Side-chain swaps in a nanobody against flagellar FliJ

The target, FliJ from Campylobacterota: MIKEIHVKQIRIRYIRVLEKFFTRTVSLLKLENFDHELFKKRTLKNYEEMQKAEEIELYSSYMTDVKNFIEKTMQFVNEHSKTFENERAILLKDANLLQKEKKSQSYSKDKHKHKKFNDEY

The starting nanobody (VHH): QVQLQESGGGLVQAGGSLRLSCAKSGRTLVVLAMGWFRQAPGKEREFVAAIILFLGRTNYADSVKGRFTILRDKGMNTAYLQMNSLEPEDTAVYYCAAPTWSTDGSEEPDFWGQGTQVTVSS

Folding the sequences together gives this model.
Amino acid sequence: MIKEIHVKQIRIRYIRVLEKFFTRTVSLLKLENFDHELFKKRTLKNYEEMQKAEEIELYSSYMTDVKNFIEKTMQFVNEHSKTFENERAILLKDANLLQKEKKSQSYSKDKHKHKKFNDEY
Amino acid sequence: QVQLQESGGGLVQAGGSLRLSCAKSGRTLVVLAMGWFRQAPGKEREFVAAIILFLGRTNYADSVKGRFTILRDKGMNTAYLQMNSLEPEDTAVYYCAAPTWSTDGSEEPDFWGQGTQVTVSS
Repeated sequence: MIKEIHVKQIRIRYIRVLEKFFTRTVSLLKLENFDHELFKKRTLKNYEEMQKAEEIELYSSYMTDVKNFIEKTMQFVNEHSKTFENERAILLKDANLLQKEKKSQSYSKDKHKHKKFNDEY
Repeated sequence: QVQLQESGGGLVQAGGSLRLSCAKSGRTLVVLAMGWFRQAPGKEREFVAAIILFLGRTNYADSVKGRFTILRDKGMNTAYLQMNSLEPEDTAVYYCAAPTWSTDGSEEPDFWGQGTQVTVSS
């Protein structure tokens, strides 16, 4: 019971940390004056911050895809590419697909919110 | 750059167990994967096991599946190779390596440790 509550809190925190990395990465990729050296530097800092969170098993396909996006991002950052142009394009395409996947999950949850609106507003 | 330092090798009887450790040092490069290779006298260096540090995904050579387990520290500074049910054929110098992007060992790693001797007596 108490252990079960702590496990849920750890999982929620871990999910938030992973999604924060994703959101920050997308923001950096979309900067009008994109600078790949700044991107690599910021992404490394964000990755180190993310690793401070307590890790726990995640089960959804969406979160699996988020973790795979993070791994691919770090693989590209660790490469010695001079321009990062192809890598940026691939990551932006992958990020768009992930954002669509997240919206599908949020739409499902929003159906339950409509009942809450009927009860009180 | 990245420096890799192995420990935990030694002499063990057949059927015994050893745990190898590999500590990563160096702050200028994120190591995303770590692996173990081994080289017996007169043979080519062969892939043993690898782990993707963030994902925790593992891969093993067929010859060690079920007997060896690769593990990582949550801080991702250390990888371990737990070797159980050791056989004389496992006798080799074991090398820690990184990064290993291929989980089957088909690509050469960028960084190698000095190696640690594992000797399995019958």

The site is mostly helical, spanning target Leu44 to Glu55 and Thr64 to Asn78. At the start, the binder's CDR1 loop rests Val30 on target Leu44 and Tyr47, and Leu32 on target Met74 and Gln75. CDR2 sits around target Lys67, Ile70 and Glu71, and CDR3 reaches target Gln75. Numbering runs sequentially along each chain and follows no antibody scheme.

All structures and binding effects here come from computation rather than experiment. Each step makes swaps in the best binder so far, called the reference.

1. Q: What follows from L32F in CDR1 together with I52W in CDR2? A: The design ranks lower, and the reference stays. Binder Leu32 lies against target Met74 and Gln75, and binder Ile52 against target Glu71. With aromatic rings at both positions, the nanobody cannot be placed reliably. Crowding is plausible, but this step cannot assign it to either swap.

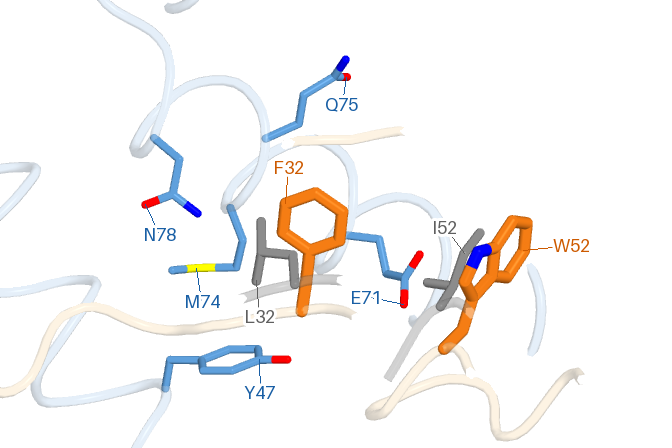
L32F and I52W near target Glu71, Met74 and Gln75, with old side chains gray, new ones orange and target residues blue. In every panel, a dashed line is a polar contact in that particular model; the text counts only contacts that most of the models share.

2. Q: How does L29P in CDR1 fare? A: The modelled interface improves, and Pro29 enters the reference. Binder Leu29 only grazes target Asn78, and proline makes no lasting contact. Elsewhere, binder Arg27 gains a salt bridge to target Glu48, while binder Val30 loses its packing on target Tyr47. Proline restricts the backbone, so the benefit may come from the shape of the loop.

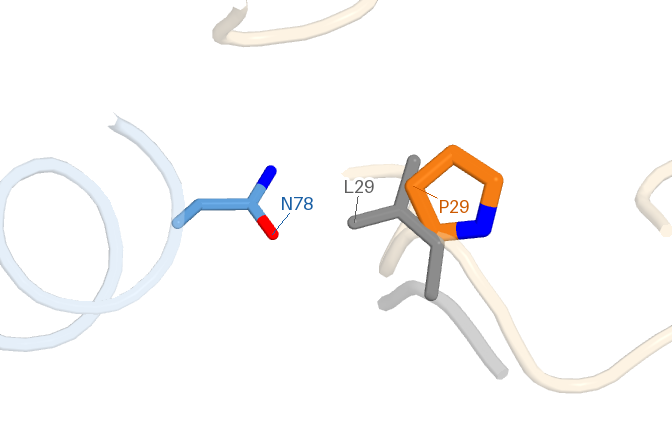
L29P beside target Asn78.

3. Q: What is the effect of L55G in CDR2 with W101I in CDR3? A: The pair is predicted to be strongly deleterious and is dropped. Binder Leu55 rests on target Lys67 and Glu71, whereas binder Trp101 merely brushes target Gln75, Asn78 and Glu79. The variant has no dependable pose. Glycine removes a packing side chain and may loosen the loop, though W101I could also contribute.

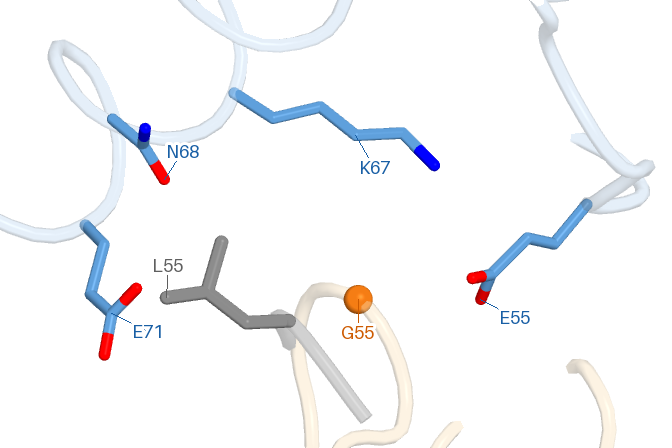
L55G near target Lys67, Asn68 and Glu71.

4. Q: How do L32F, I52F and T103H, one in each CDR, compare with the reference? A: They rank far lower and are discarded. Of the original binder residues, only Leu32 packs closely, on target Met74 and Gln75. Binder Ile52 skims target Glu71, and binder Thr103 skims target Glu79 and His80. No credible complex emerges. L32F recurs from step 1, making it a suspect without isolating it.

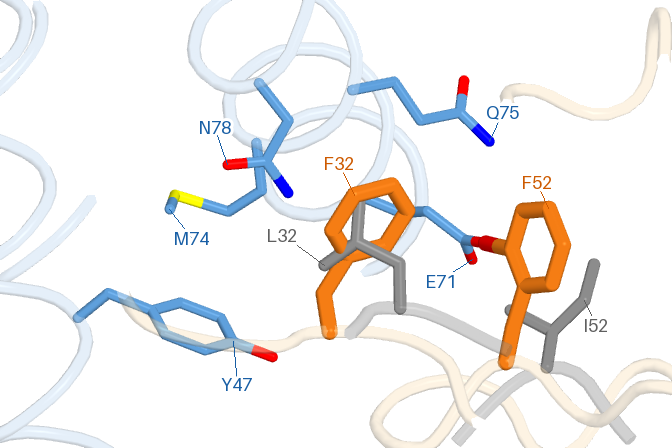
L32F and I52F near target Glu71, Met74 and Gln75.

5. Q: What does L55Y do by itself? A: It is predicted to destabilize the complex greatly, so leucine stays. Binder Leu55 meets target Lys67 and Glu71, whose side chains offer nonpolar stems beneath their charged tips. With tyrosine, the binding geometry becomes uncertain. Its longer, rigid ring probably fits this surface less well.

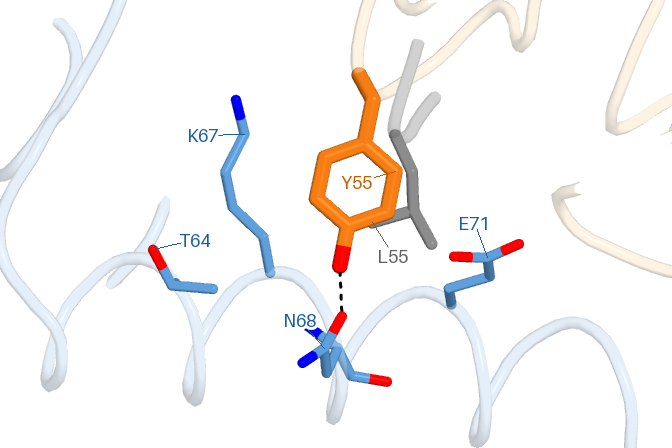
L55Y near target Thr64, Lys67, Asn68 and Glu71.

6. Q: What happens with I52K in CDR2 and S102G in CDR3? A: The pair is predicted to be beneficial, and both swaps carry forward. Binder Lys52, like isoleucine before it, touches target Glu71 only lightly, and binder Gly102 gives up serine's faint contact with target Glu79. These contacts do not explain the gain, although a positive charge near a glutamate could help.

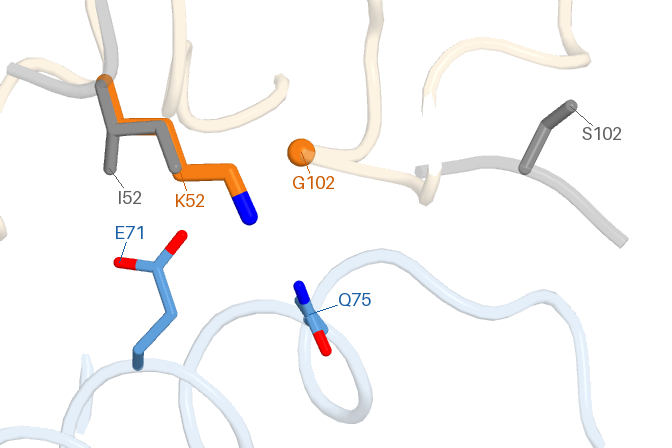
I52K and S102G near target Glu71 and Gln75, with the old binder overlaid on the new pose.

7. Q: Where does a design with P29L and K52A rank? A: It ranks far lower, leaving the reference unchanged. Binder residue 29 grazes target Asn78 as either proline or leucine, while binder Ala52 loses lysine's light touch on target Glu71. So small a change in contacts hardly accounts for the drop. Lost loop rigidity, lost charge attraction or both may be responsible.

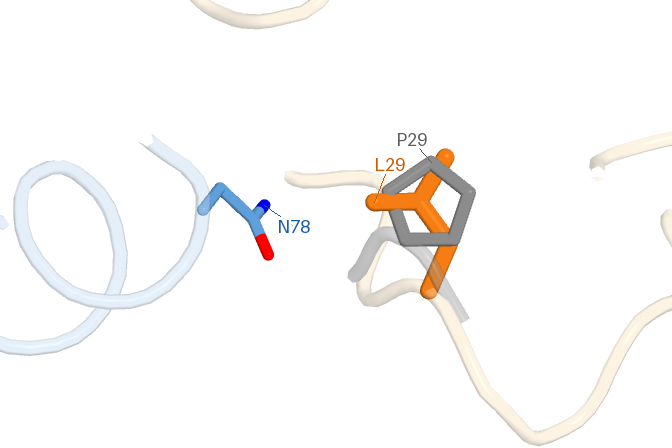
P29L beside target Asn78.

8. Q: What comes of T28V and L32F in CDR1 plus F54W in CDR2? A: The modelled interface deteriorates sharply, and none is kept. Binder Thr28 has only a marginal contact with target Leu44, but binder Leu32 sits on target Met74 and Gln75, and binder Phe54 nestles among target Leu18, Met50, Lys67 and Ile70. The variant yields no trustworthy placement. Enlarging two side chains that already pack may overfill the interface.

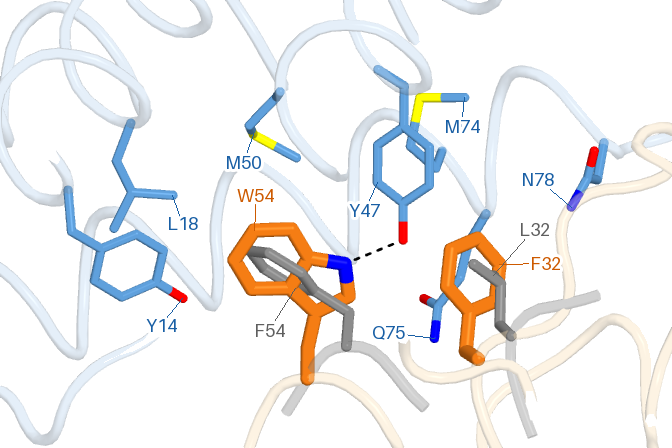
F54W and L32F near target Leu18, Met50, Met74 and Gln75.

9. Q: What comes of F54I in CDR2 plus T100V and W101F in CDR3? A: The design ranks higher and becomes the reference. Binder Ile54 keeps phenylalanine's contacts with target Lys67 and Ile70, but trades target Leu18 and Met50 for Tyr47 and Glu71. Binder Val100 loses threonine's glancing contact with target Asn78. Where binder Trp101 packed against target Asn78 and Glu79, phenylalanine only brushes target Glu71 and Gln75. Meanwhile, binder Lys52 forms a salt bridge with target Glu71, binder Pro29 settles on target Asn78, and binder Leu55 moves from target Glu71 to Asn68. The smaller residues may let their neighbours seat better, but no single swap can take the credit.

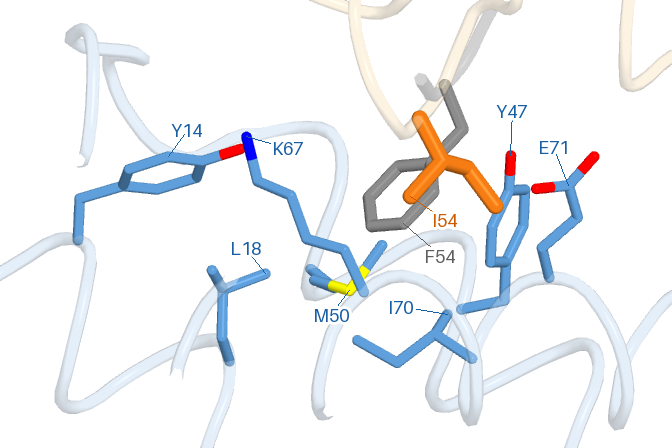
F54I among target Leu18, Tyr47, Met50, Lys67, Ile70 and Glu71.

10. Q: How does the complex respond to V31I in CDR1 with I54A? A: These swaps are predicted to destabilize it severely and are set aside. Binder Val31 scarcely reaches target Tyr47, while binder Ile54 packs against target Tyr47, Lys67, Ile70 and Glu71. The new pose is unreliable. Alanine is probably too short to fill that space between the helices, though V31I is not tested alone.

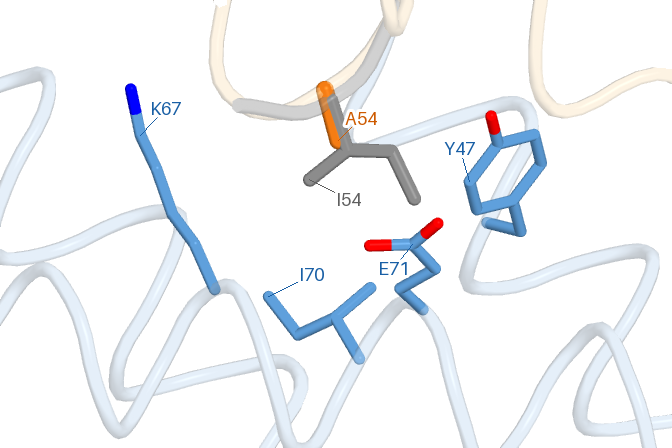
I54A near target Tyr47, Lys67, Ile70 and Glu71, with the variant overlaid on the earlier pose.

11. Q: What do P29I and L55F do together? A: They rank far lower, and the reference stands. Binder Ile29 only skims target Asn78, where proline packed. The pose shifts, and binder Phe55 meets target Leu18, Met50, Lys67, Ile70 and Glu71, whereas leucine met target Lys67 and Asn68. Binder Ile54, Arg57 and Met76 gain contacts with target Met74, Asn68 and Tyr47, respectively. However, binder Arg27 loses its salt bridge to target Glu48, and binder Val30 comes off target Tyr47 and Met74. The new contacts apparently cannot make up for dislodging CDR1.

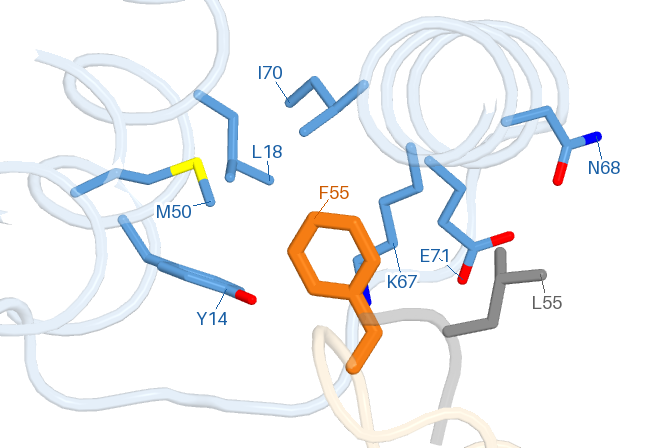
L55F among target Leu18, Met50, Lys67, Ile70 and Glu71.

12. Q: What does L32F do by itself? A: It is predicted to be strongly deleterious, so leucine remains. Binder Leu32 fits against target Met74 and Gln75, and with phenylalanine no convincing pose is found. Both residues are hydrophobic, which points to size or shape as the problem. This swap may also account for steps 1, 4 and 8, although that does not clear its partners there.

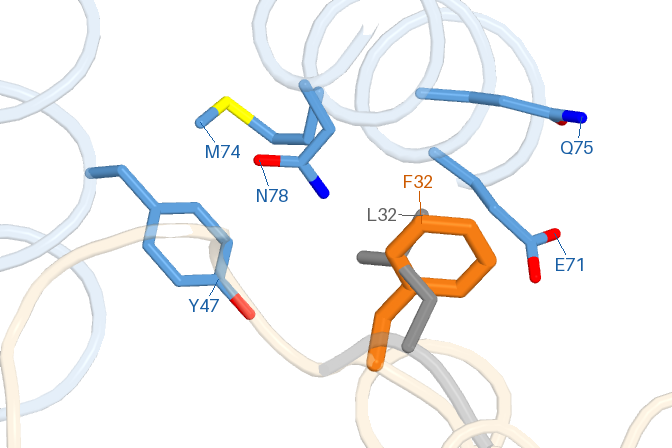
L32F near target Tyr47, Met74 and Gln75.

13. Q: How do V30S and I54Y fare? A: The modelled interface deteriorates greatly, and neither is adopted. Binder Val30 packs against target Tyr47 and Met74 and makes a backbone hydrogen bond to target Asn78. Binder Ile54 also leans on target Tyr47, along with Lys67, Ile70 and Glu71. The variant cannot be positioned with confidence. Serine offers less nonpolar surface and tyrosine adds bulk and a hydroxyl, so either could upset this patch.

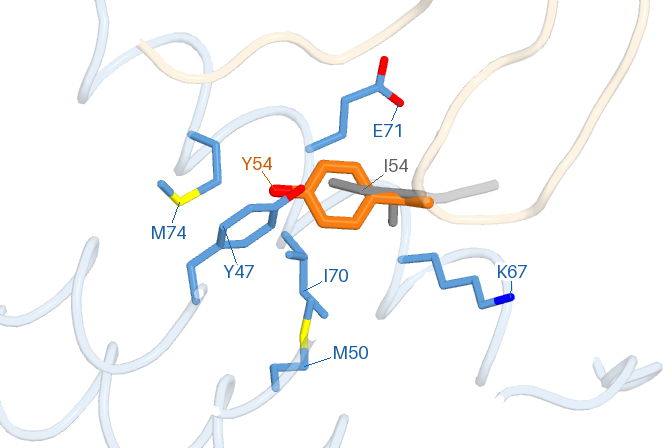
I54Y near target Tyr47, Lys67, Ile70 and Glu71, with the variant overlaid on the earlier pose.

14. Q: What is the effect of P99W and F101G in CDR3? A: They are predicted to stabilize the complex, and both join the reference. Binder residue 99 has no persistent target contact before or after. Binder Phe101 brushes target Glu71 and Gln75, and glycine brushes only the latter. Binder Val100 gains a backbone hydrogen bond to target Asn78, while binder Gly75 loses one to target Gln51. Removing proline and adding glycine may free the backbone between them to make the new bond.

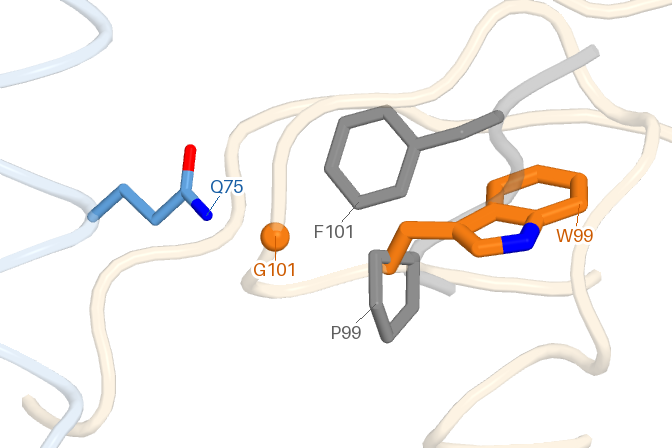
P99W and F101G with target Gln75, the old binder overlaid on the new pose.

15. Q: What follows from R27N and V30I in CDR1 with V100S in CDR3? A: The design ranks lower and is not retained. Binder Arg27 packs against target Leu44 and pairs with target Glu48, whereas the shorter, neutral asparagine only grazes that glutamate. Binder Ile30 keeps valine's contacts and adds target Leu44, and binder Ser100 preserves the backbone hydrogen bond to target Asn78. Losing arginine's contacts is a likely cause, though the swaps are not separated.

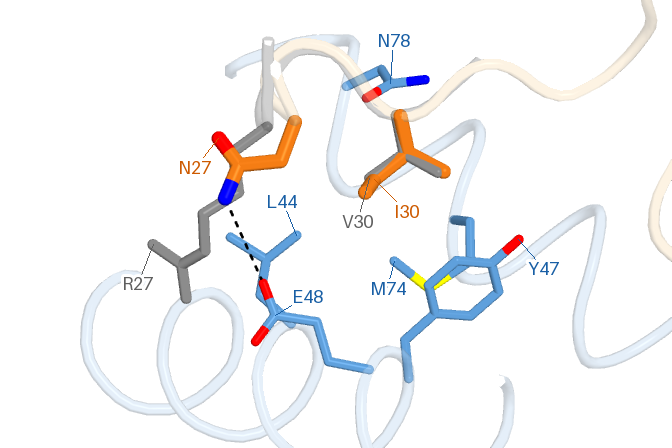
R27N and V30I near target Leu44, Tyr47, Glu48 and Met74.

The best design overall comes from step 14. It carries L29P, I52K, F54I, P99W, T100V, W101G and S102G, ranks far higher than the start, and has a confidently predicted interface.

Its sequence: QVQLQESGGGLVQAGGSLRLSCAKSGRTPVVLAMGWFRQAPGKEREFVAAIKLILGRTNYADSVKGRFTILRDKGMNTAYLQMNSLEPEDTAVYYCAAWVGGTDGSEEPDFWGQGTQVTVSS

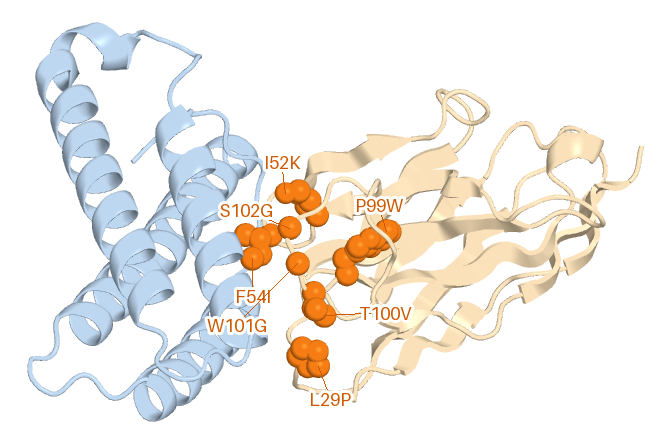
The final complex, with the target pale blue, the binder pale orange and side chains that differ from the start as orange spheres.

Against this face of FliJ, the predictions favor a core of medium-sized aliphatic side chains. Binder Val30 covers target Tyr47 and Met74, and binder Leu32 covers target Met74 and Gln75. Binder Ile54 fits among target Tyr47, Lys67, Ile70 and Glu71, with binder Leu55 on target Lys67 and Asn68.

Around that core they favor long, positive side chains: binder Arg27, Lys52 and framework Arg72 pair with target Glu48, Glu71 and Glu55, respectively. Binder Arg27 and Thr28 also rest on target Leu44. Target Asn78 packs against binder Pro29 and takes backbone hydrogen bonds from binder Val30 and Val100, so loop shape appears to matter too.

The predictions argue most directly against phenylalanine at binder position 32 and tyrosine at 55, each tested alone. Combined swaps also suggest avoiding very small residues at binder positions 30, 54 and 55, replacing Pro29, or removing the positive charge at 27 or 52.